Client: What chemical problem does this site on a bacterial ferredoxin pose for a 91-residue minibinder?

Target: MRGGDFEERSVGELRVRIDRTLCVGFGDCITEAPEAFVLDEGGTAVFVKPDAVERERLLRACDCCPVDAITVWNADGTQIVPAACEQVP

Starting binder: SKHMKRVNKMMLKEARKHLSDPKKRKMAAKLAIMAYMEIMKLGISRKYREAFLDIKFPEALEELKKEWKSKKDLEKAREAFKRMKEIVLNN

Here is the predicted structure of the unmutated complex.
């Protein structure tokens, strides 16, 4: 748990990953979806029951992180969170 | 905002260069990120950001001194804040 790792969960067709090296424990994801996330002893977000949260609310919770510690892909591998930005040259 | 989140991540990575303890580097980065997000929330113009951080980062270091006993780690945090200030000012 010292860094360089992540925690990942399949939630329906979604794959949700918490980058434990980026998460600093602001708790925005927990505020939005307390059923899905909690802080561990190290102050890092970990999963509880993310499948208990409606898809839209789960995605909002994942997207609200101020350091983008949480990434979400759909079944076809398309990244949903953070949302794809416009192409940059 | 996407730009703000990018700068936040740069500061977190910078703290990792200076502090080996995961909890300590996260504490230092969190305080710096809070100051930067306050700049963006309040709309502090670029010409005043350095003065703002020159107040906020010493305050952040004083908060760490309340919890950290290692003078070596506090000195590493001071250097990390110096580098994170450069990150904010250059982005």
């Amino acid at each position: 748990m010292r860094g360089g790792d992540f925690e990942e969960r399949s939630v329906g067709e979604l794959r949700v990953r918490i980058d434990r090296t980026l998460c600093v424990g602001f708790g925005d994801c927990i505020t939005e979806a307390p059923e899905a996330f909690v802080l561990d002893e190290g102050g890092t977000a970990v999963f509880v029951k993310p499948d208990a949260v409606e898809r839209e609310r789960l995605l909002r919770a994942c997207d609200c992180c101020p350091v983008d510690a949480i990434t979400v892909w759909n079944a076809d591998g398309t990244q949903i969170v953070p949302a794809a930005c416009e192409q940059v040259p | 905002s996407k730009h703000m989140k990018r700068v936040n991540k740069m500061m977190l990575k910078e703290a990792r260069k200076h502090l080996s303890d995961p909890k300590k580097r996260k504490m230092a980065a969190k305080l710096a990120i809070m100051a930067y997000m306050e700049i963006m929330k309040l709309g502090i113009s670029r010409k005043y950001r350095e003065a703002f951080l020159d107040i906020k980062f010493p305050e952040a270091l004083e908060e760490l001194k309340k919890e950290w006993k290692s003078k070596k780690d506090l000195e590493k945090a001071r250097e990390a804040f110096k580098r994170m200030k450069e990150i904010v000012l250059n982005n």

Consultant: The site is mostly loops, where a binder must accommodate hydrophobic side chains, acidic groups and exposed backbone close together. The binder approaches with its first two helices. All structures and outcomes here are computed predictions, not measurements.

Client: Round one mutates binder isoleucine 33 to tryptophan, in helix 2, where it rests against target Phe26. Does that favour binding or disfavour it?

Consultant: Disfavours it, by prediction. No reliable bound arrangement emerges, perhaps because the indole is too bulky there.

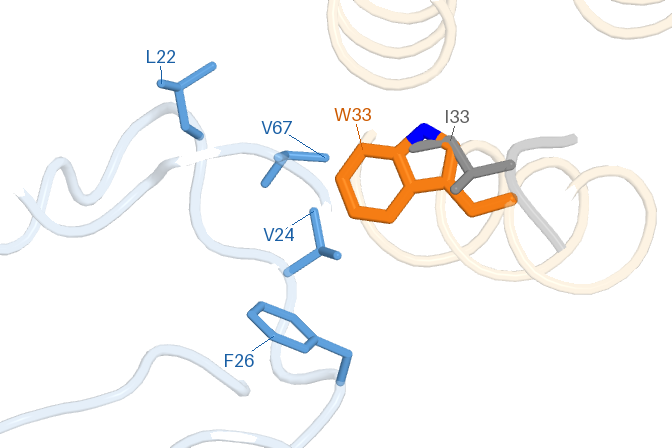
Isoleucine 33 (gray) to tryptophan (orange), with target Leu22, Val24, Phe26 and Val67 in blue. The close-ups each come from a single predicted structure, whose polar contacts are dashed; a bond that most other predictions lack is treated as absent in the text.

Client: Round two pairs arginine 16 to tyrosine with methionine 37 to isoleucine. The arginine, in helix 1, grazes target Thr21; the methionine, in helix 2, meets target Phe26 and Pro66. Stronger or weaker?

Consultant: Neither, predicted about on par, so the start stays. The binder sits differently, its tyrosine on target Phe26 and its isoleucine on Thr21 and Leu22. The two effects cannot be separated.

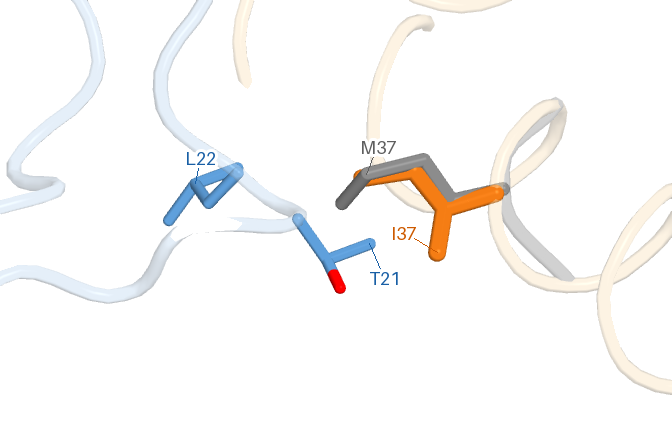
Methionine 37 to isoleucine near target Thr21 and Leu22, with the old binder overlaid on the new pose.

Client: Round three changes lysine 30 to isoleucine, another helix 2 contact with target Phe26. What is expected?

Consultant: Likely comparable binding, and it is not kept. Isoleucine leans on target Val24 instead, plausibly trading one nonpolar contact for another.

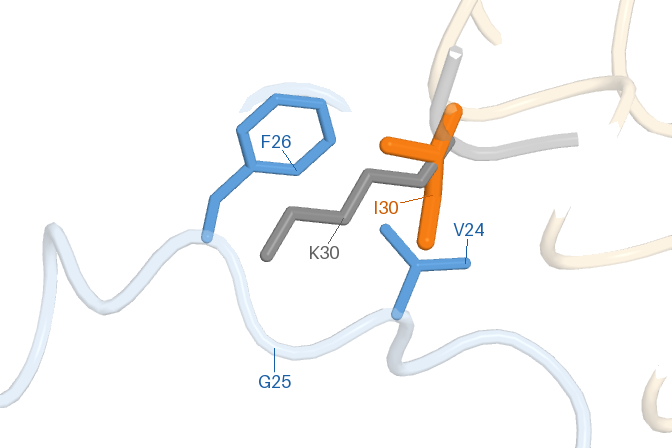
Lysine 30 to isoleucine, with target Val24, Gly25 and Phe26.

Client: Round four is lysine 5 to methionine. This helix 1 lysine hydrogen-bonds to the target backbone at Asp63 and Cys65, lies against Pro66 and Asp68, and forms a salt bridge with Asp68. Favourable or unfavourable?

Consultant: Predicted unfavourable, with no dependable complex. Methionine has similar length but lacks the charge and hydrogen-bond donors that probably anchor this loop.

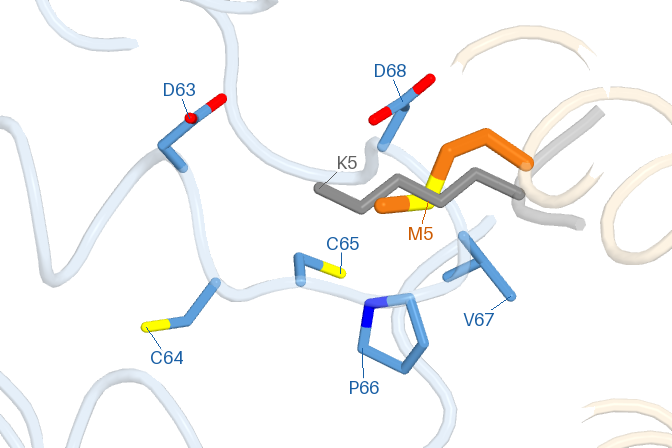
Lysine 5 to methionine, with target Asp63 through Asp68.

Client: Round five takes methionine 37 to leucine, beside target Phe26 and Pro66. Is that a stronger or weaker binder?

Consultant: Weaker, as modelled, and its placement is uncertain. Both residues are hydrophobic, so leucine's shape may be responsible.

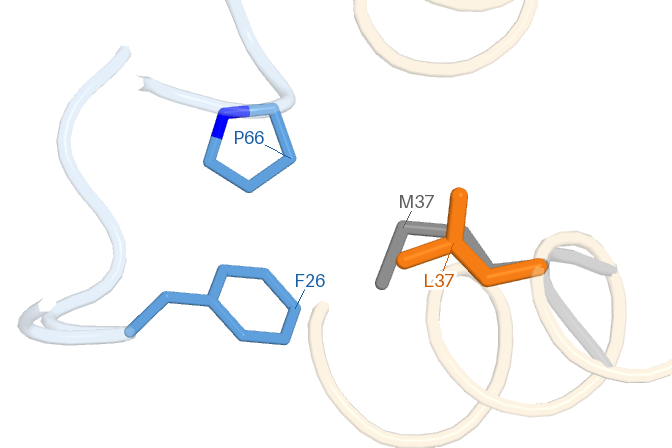
Methionine 37 to leucine, overlaid on the earlier pose, with target Phe26 and Pro66.

Client: What is expected of round six, methionine 37 to valine, at that same contact?

Consultant: Likely comparable, so methionine stays. Valine reaches target Phe26 alone, suggesting the Pro66 contact is dispensable. The contacts do not explain why valine is tolerated and leucine is not.

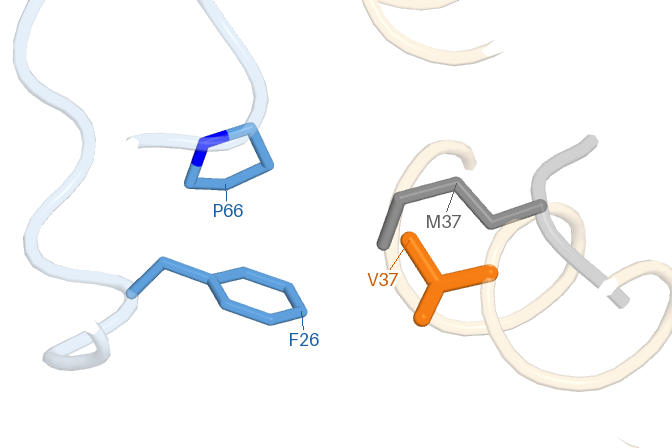
Methionine 37 to valine, with target Phe26 and Pro66.

Client: Round seven combines asparagine 8 to methionine with lysine 23 to arginine. The helix 1 asparagine hydrogen-bonds to target Pro66's backbone; the helix 2 lysine brushes target Gly42. Does the pair favour binding?

Consultant: It is predicted to disfavour it, leaving no convincing pose. Losing the hydrogen bond could be why, though either mutation might contribute.

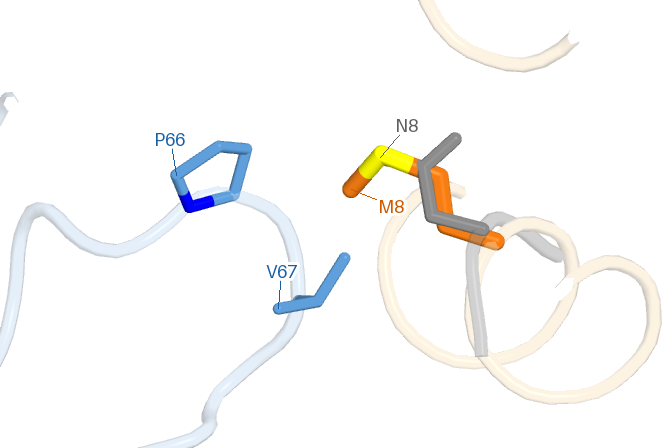
Asparagine 8 to methionine, overlaid on the earlier pose, with target Pro66 and Val67.

Client: Round eight is lysine 26 to phenylalanine, in helix 2. The lysine hydrogen-bonds to target Thr44 and the backbone of Arg20 and Cys23, and touches Val24. Stronger or weaker?

Consultant: About on par in the prediction, and not adopted. The ring keeps only target Val24, while binder Lys9 stops packing against target Asp68. Nonpolar burial may offset the lost bonds.

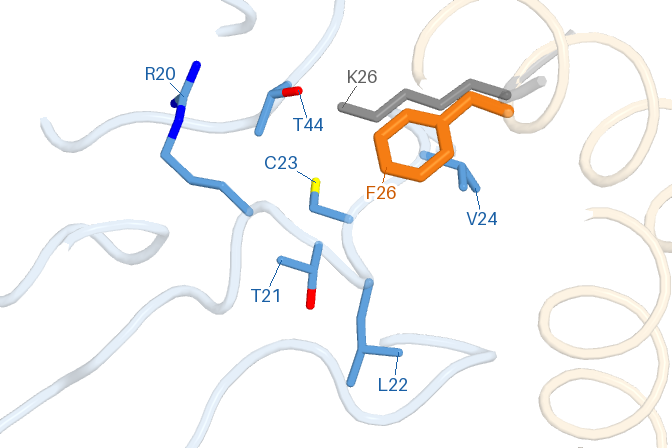
Lysine 26 to phenylalanine, with target Arg20 through Val24 and Thr44.

Client: Round nine changes leucine 12 to histidine, where helix 1 meets target Leu22 and Val24. What is the expected outcome?

Consultant: Likely impaired, without a well-defined complex. A polar ring probably suits those aliphatic neighbours poorly.

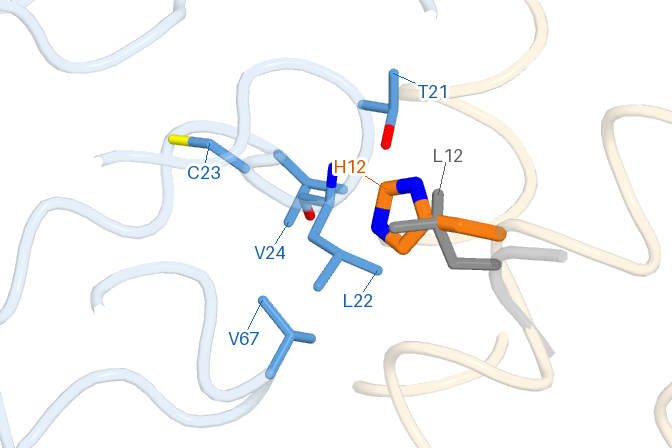
Leucine 12 to histidine, overlaid on the earlier pose, with target Leu22, Val24 and Val67.

Client: Round ten takes lysine 30 to arginine, against target Phe26. Does it help or hinder binding?

Consultant: Hinders it, the prediction says, with no trustworthy placement. Since isoleucine is tolerated and arginine keeps the charge, the broad guanidinium group may simply fit badly.

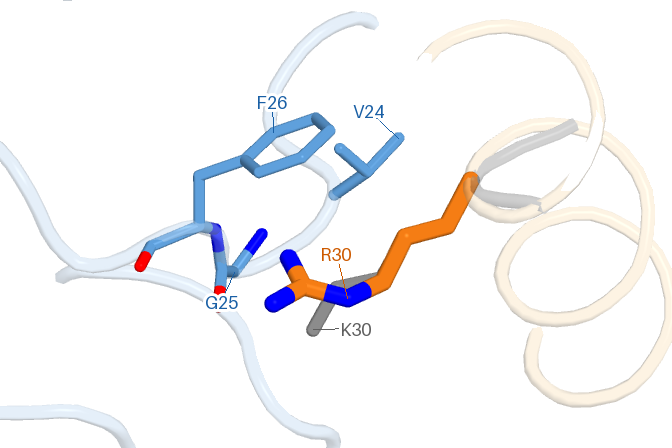
Lysine 30 to arginine, overlaid on the earlier pose, with target Val24 through Phe26.

Client: Round eleven is lysine 2 to arginine, early in helix 1, where the lysine skims target Ala83, Ala84 and Cys85. Stronger or weaker than the start?

Consultant: Predicted much stronger, and it becomes the best design so far. Arginine settles against target Glu86. Charge attraction may help, although no salt bridge appears.

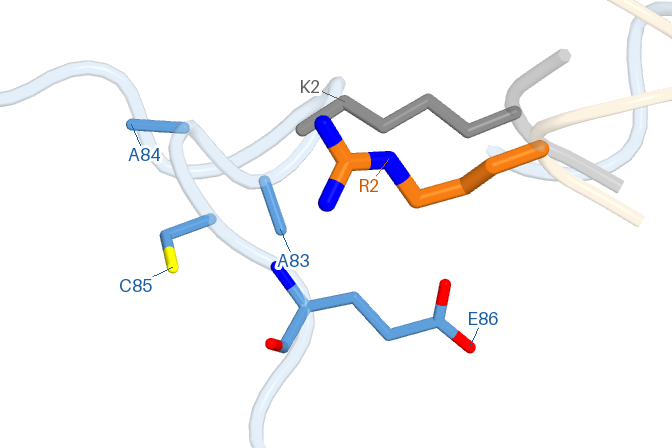
Lysine 2 to arginine, with target Ala83 through Glu86.

Client: Round twelve adds leucine 12 to valine, at the contact with target Leu22 and Val24. What is expected?

Consultant: Likely greatly improved, and it is carried forward. Valine keeps both contacts, while binder Lys9 gains target Leu22 and loses its packing and salt bridge with Asp68. The smaller side chain may let the helix seat better.

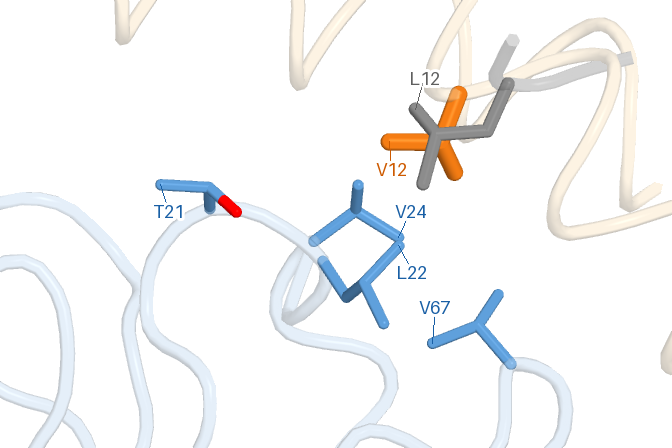
Leucine 12 to valine, with target Thr21, Leu22, Val24 and Val67.

Client: Round thirteen mutates asparagine 8 to leucine, at the hydrogen bond to target Pro66. Favourable or unfavourable?

Consultant: Strongly unfavourable, as computed. Leucine touches target Pro66 and Val67 but has no side-chain donor, which suggests packing cannot replace that bond.

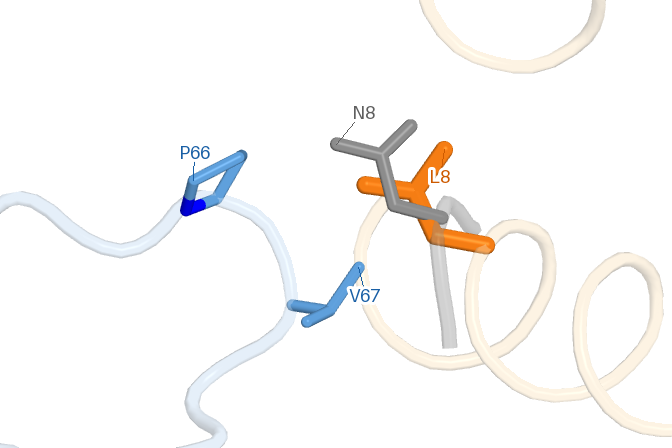
Asparagine 8 to leucine, with target Pro66 and Val67.

Client: Round fourteen is alanine 29 to isoleucine, in helix 2, where alanine hardly reaches target Val24. Stronger or weaker than the best design so far?

Consultant: Predicted weaker. Isoleucine presses on target Val24, and binder Lys26 swaps its backbone bond at target Arg20 for a bond to Thr44. The added bulk may disturb the neighbouring fit.

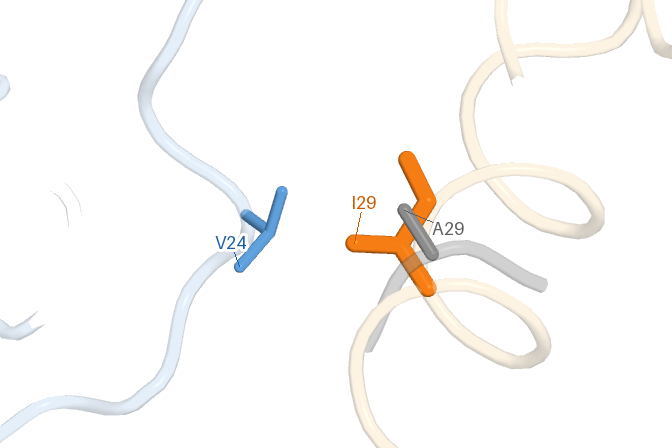
Alanine 29 to isoleucine, with target Val24.

Client: Round fifteen changes arginine 2 to glutamate, next to target Glu86. What is the expectation?

Consultant: Likely severely impaired. Glutamate makes no lasting target contact, consistent with repulsion between two acids.

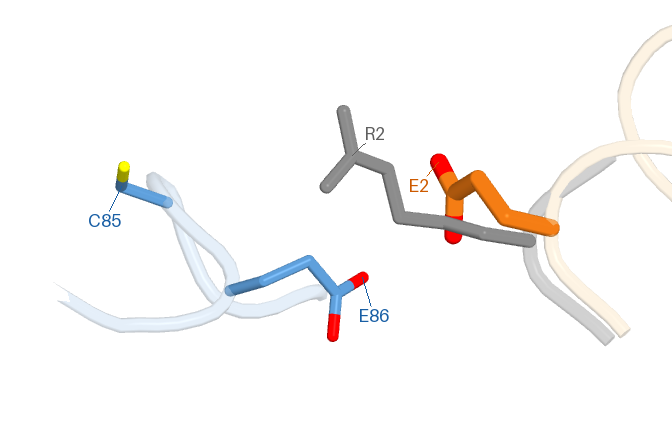
Arginine 2 to glutamate, with target Cys85 and Glu86.

Client: Round sixteen pairs lysine 5 to tryptophan with lysine 26 to isoleucine. The first lysine bonds to target Asp63, Cys65 and Asp68, the second to Arg20 and Cys23. Does this favour binding?

Consultant: It heavily disfavours predicted binding, and no credible pose remains. Removing both ammonium groups probably loosens both loops, but neither mutation can be blamed alone.

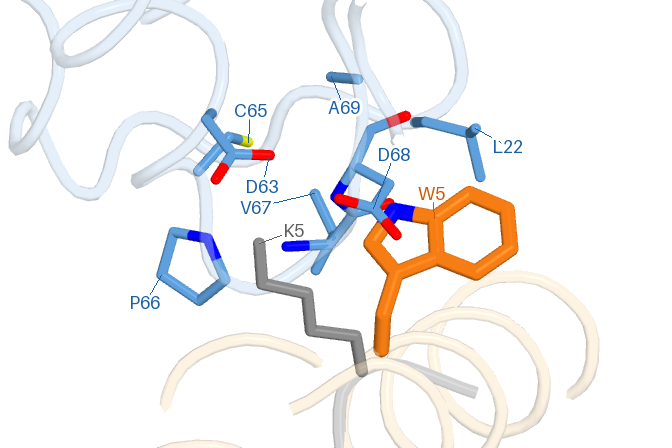
Lysine 5 to tryptophan, overlaid on the earlier pose, with target Asp63, Cys65, Pro66 and Asp68.

Client: Round seventeen takes valine 12 to serine, against target Leu22 and Val24. Stronger or weaker?

Consultant: Weaker, as modelled. Serine hydrogen-bonds to target Leu22's backbone. Binder Asn8 gains contact with target Val67 as binder Lys9 loses it, and binder Lys30 leaves target Val24. The new bond apparently cannot repay the lost hydrophobic packing.

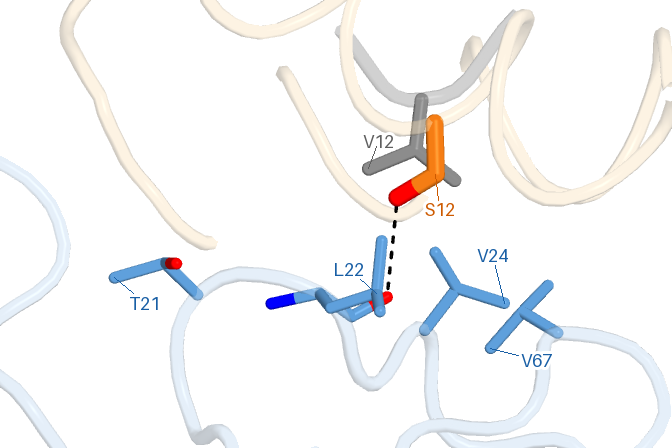
Valine 12 to serine, with target Thr21, Leu22, Val24 and Val67.

Client: Round eighteen combines lysine 5 to arginine with lysine 9 to arginine, both in helix 1. The first holds target Asp63, Cys65, Pro66 and Asp68; the second touches Leu22 and Val67. What is expected?

Consultant: Likely improved, and both are kept. Those contacts persist, and binder Arg9 adds a salt bridge to target Asp68. Its longer reach may explain the gain, but neither mutation is tested alone.

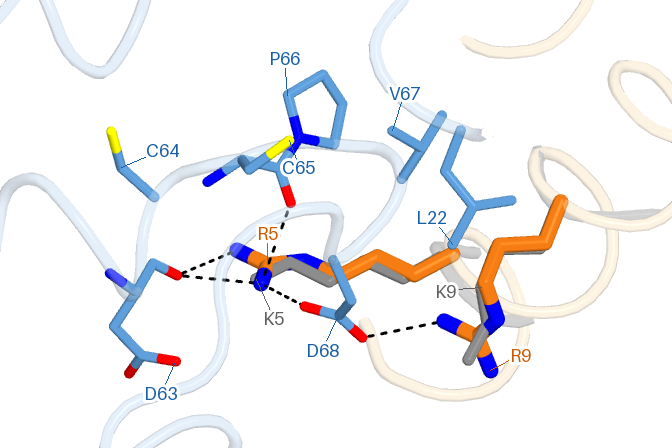
Lysines 5 and 9 to arginine, with target Leu22 and Asp63 through Asp68.

Client: Which design is best overall?

Consultant: The one carrying binder Arg2, Arg5, Arg9 and Val12. It is predicted to bind far better than the start, with a confidently modelled interface.

Final binder: SRHMRRVNRMMVKEARKHLSDPKKRKMAAKLAIMAYMEIMKLGISRKYREAFLDIKFPEALEELKKEWKSKKDLEKAREAFKRMKEIVLNN

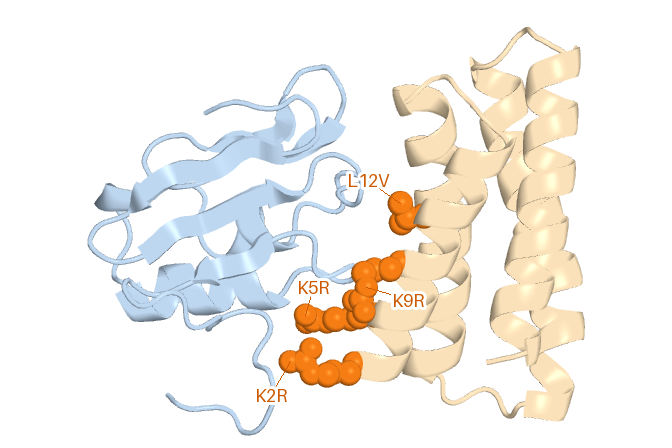
The final complex, with the target pale blue, the binder pale orange and side chains differing from the start as orange spheres.

Client: So what does this target want from a binder?

Consultant: On binder helix 1, the predictions favour arginine at 2 near target Glu86, and arginines at 5 and 9 around target Asp68. They also favour hydrogen bonds to the target backbone from position 5 and asparagine 8, and a small hydrophobic valine at 12 against target Leu22 and Val24.

On helix 2, binder Lys30, Ile33, Met34 and Met37 cover target Phe26, while binder Lys26 bonds to loop backbone, though phenylalanine there fares similarly. The predictions argue against an acid at 2, nonpolar replacements at 5 or 8, polar residues at 12, extra bulk at 29 or 33, arginine at 30 and leucine at 37.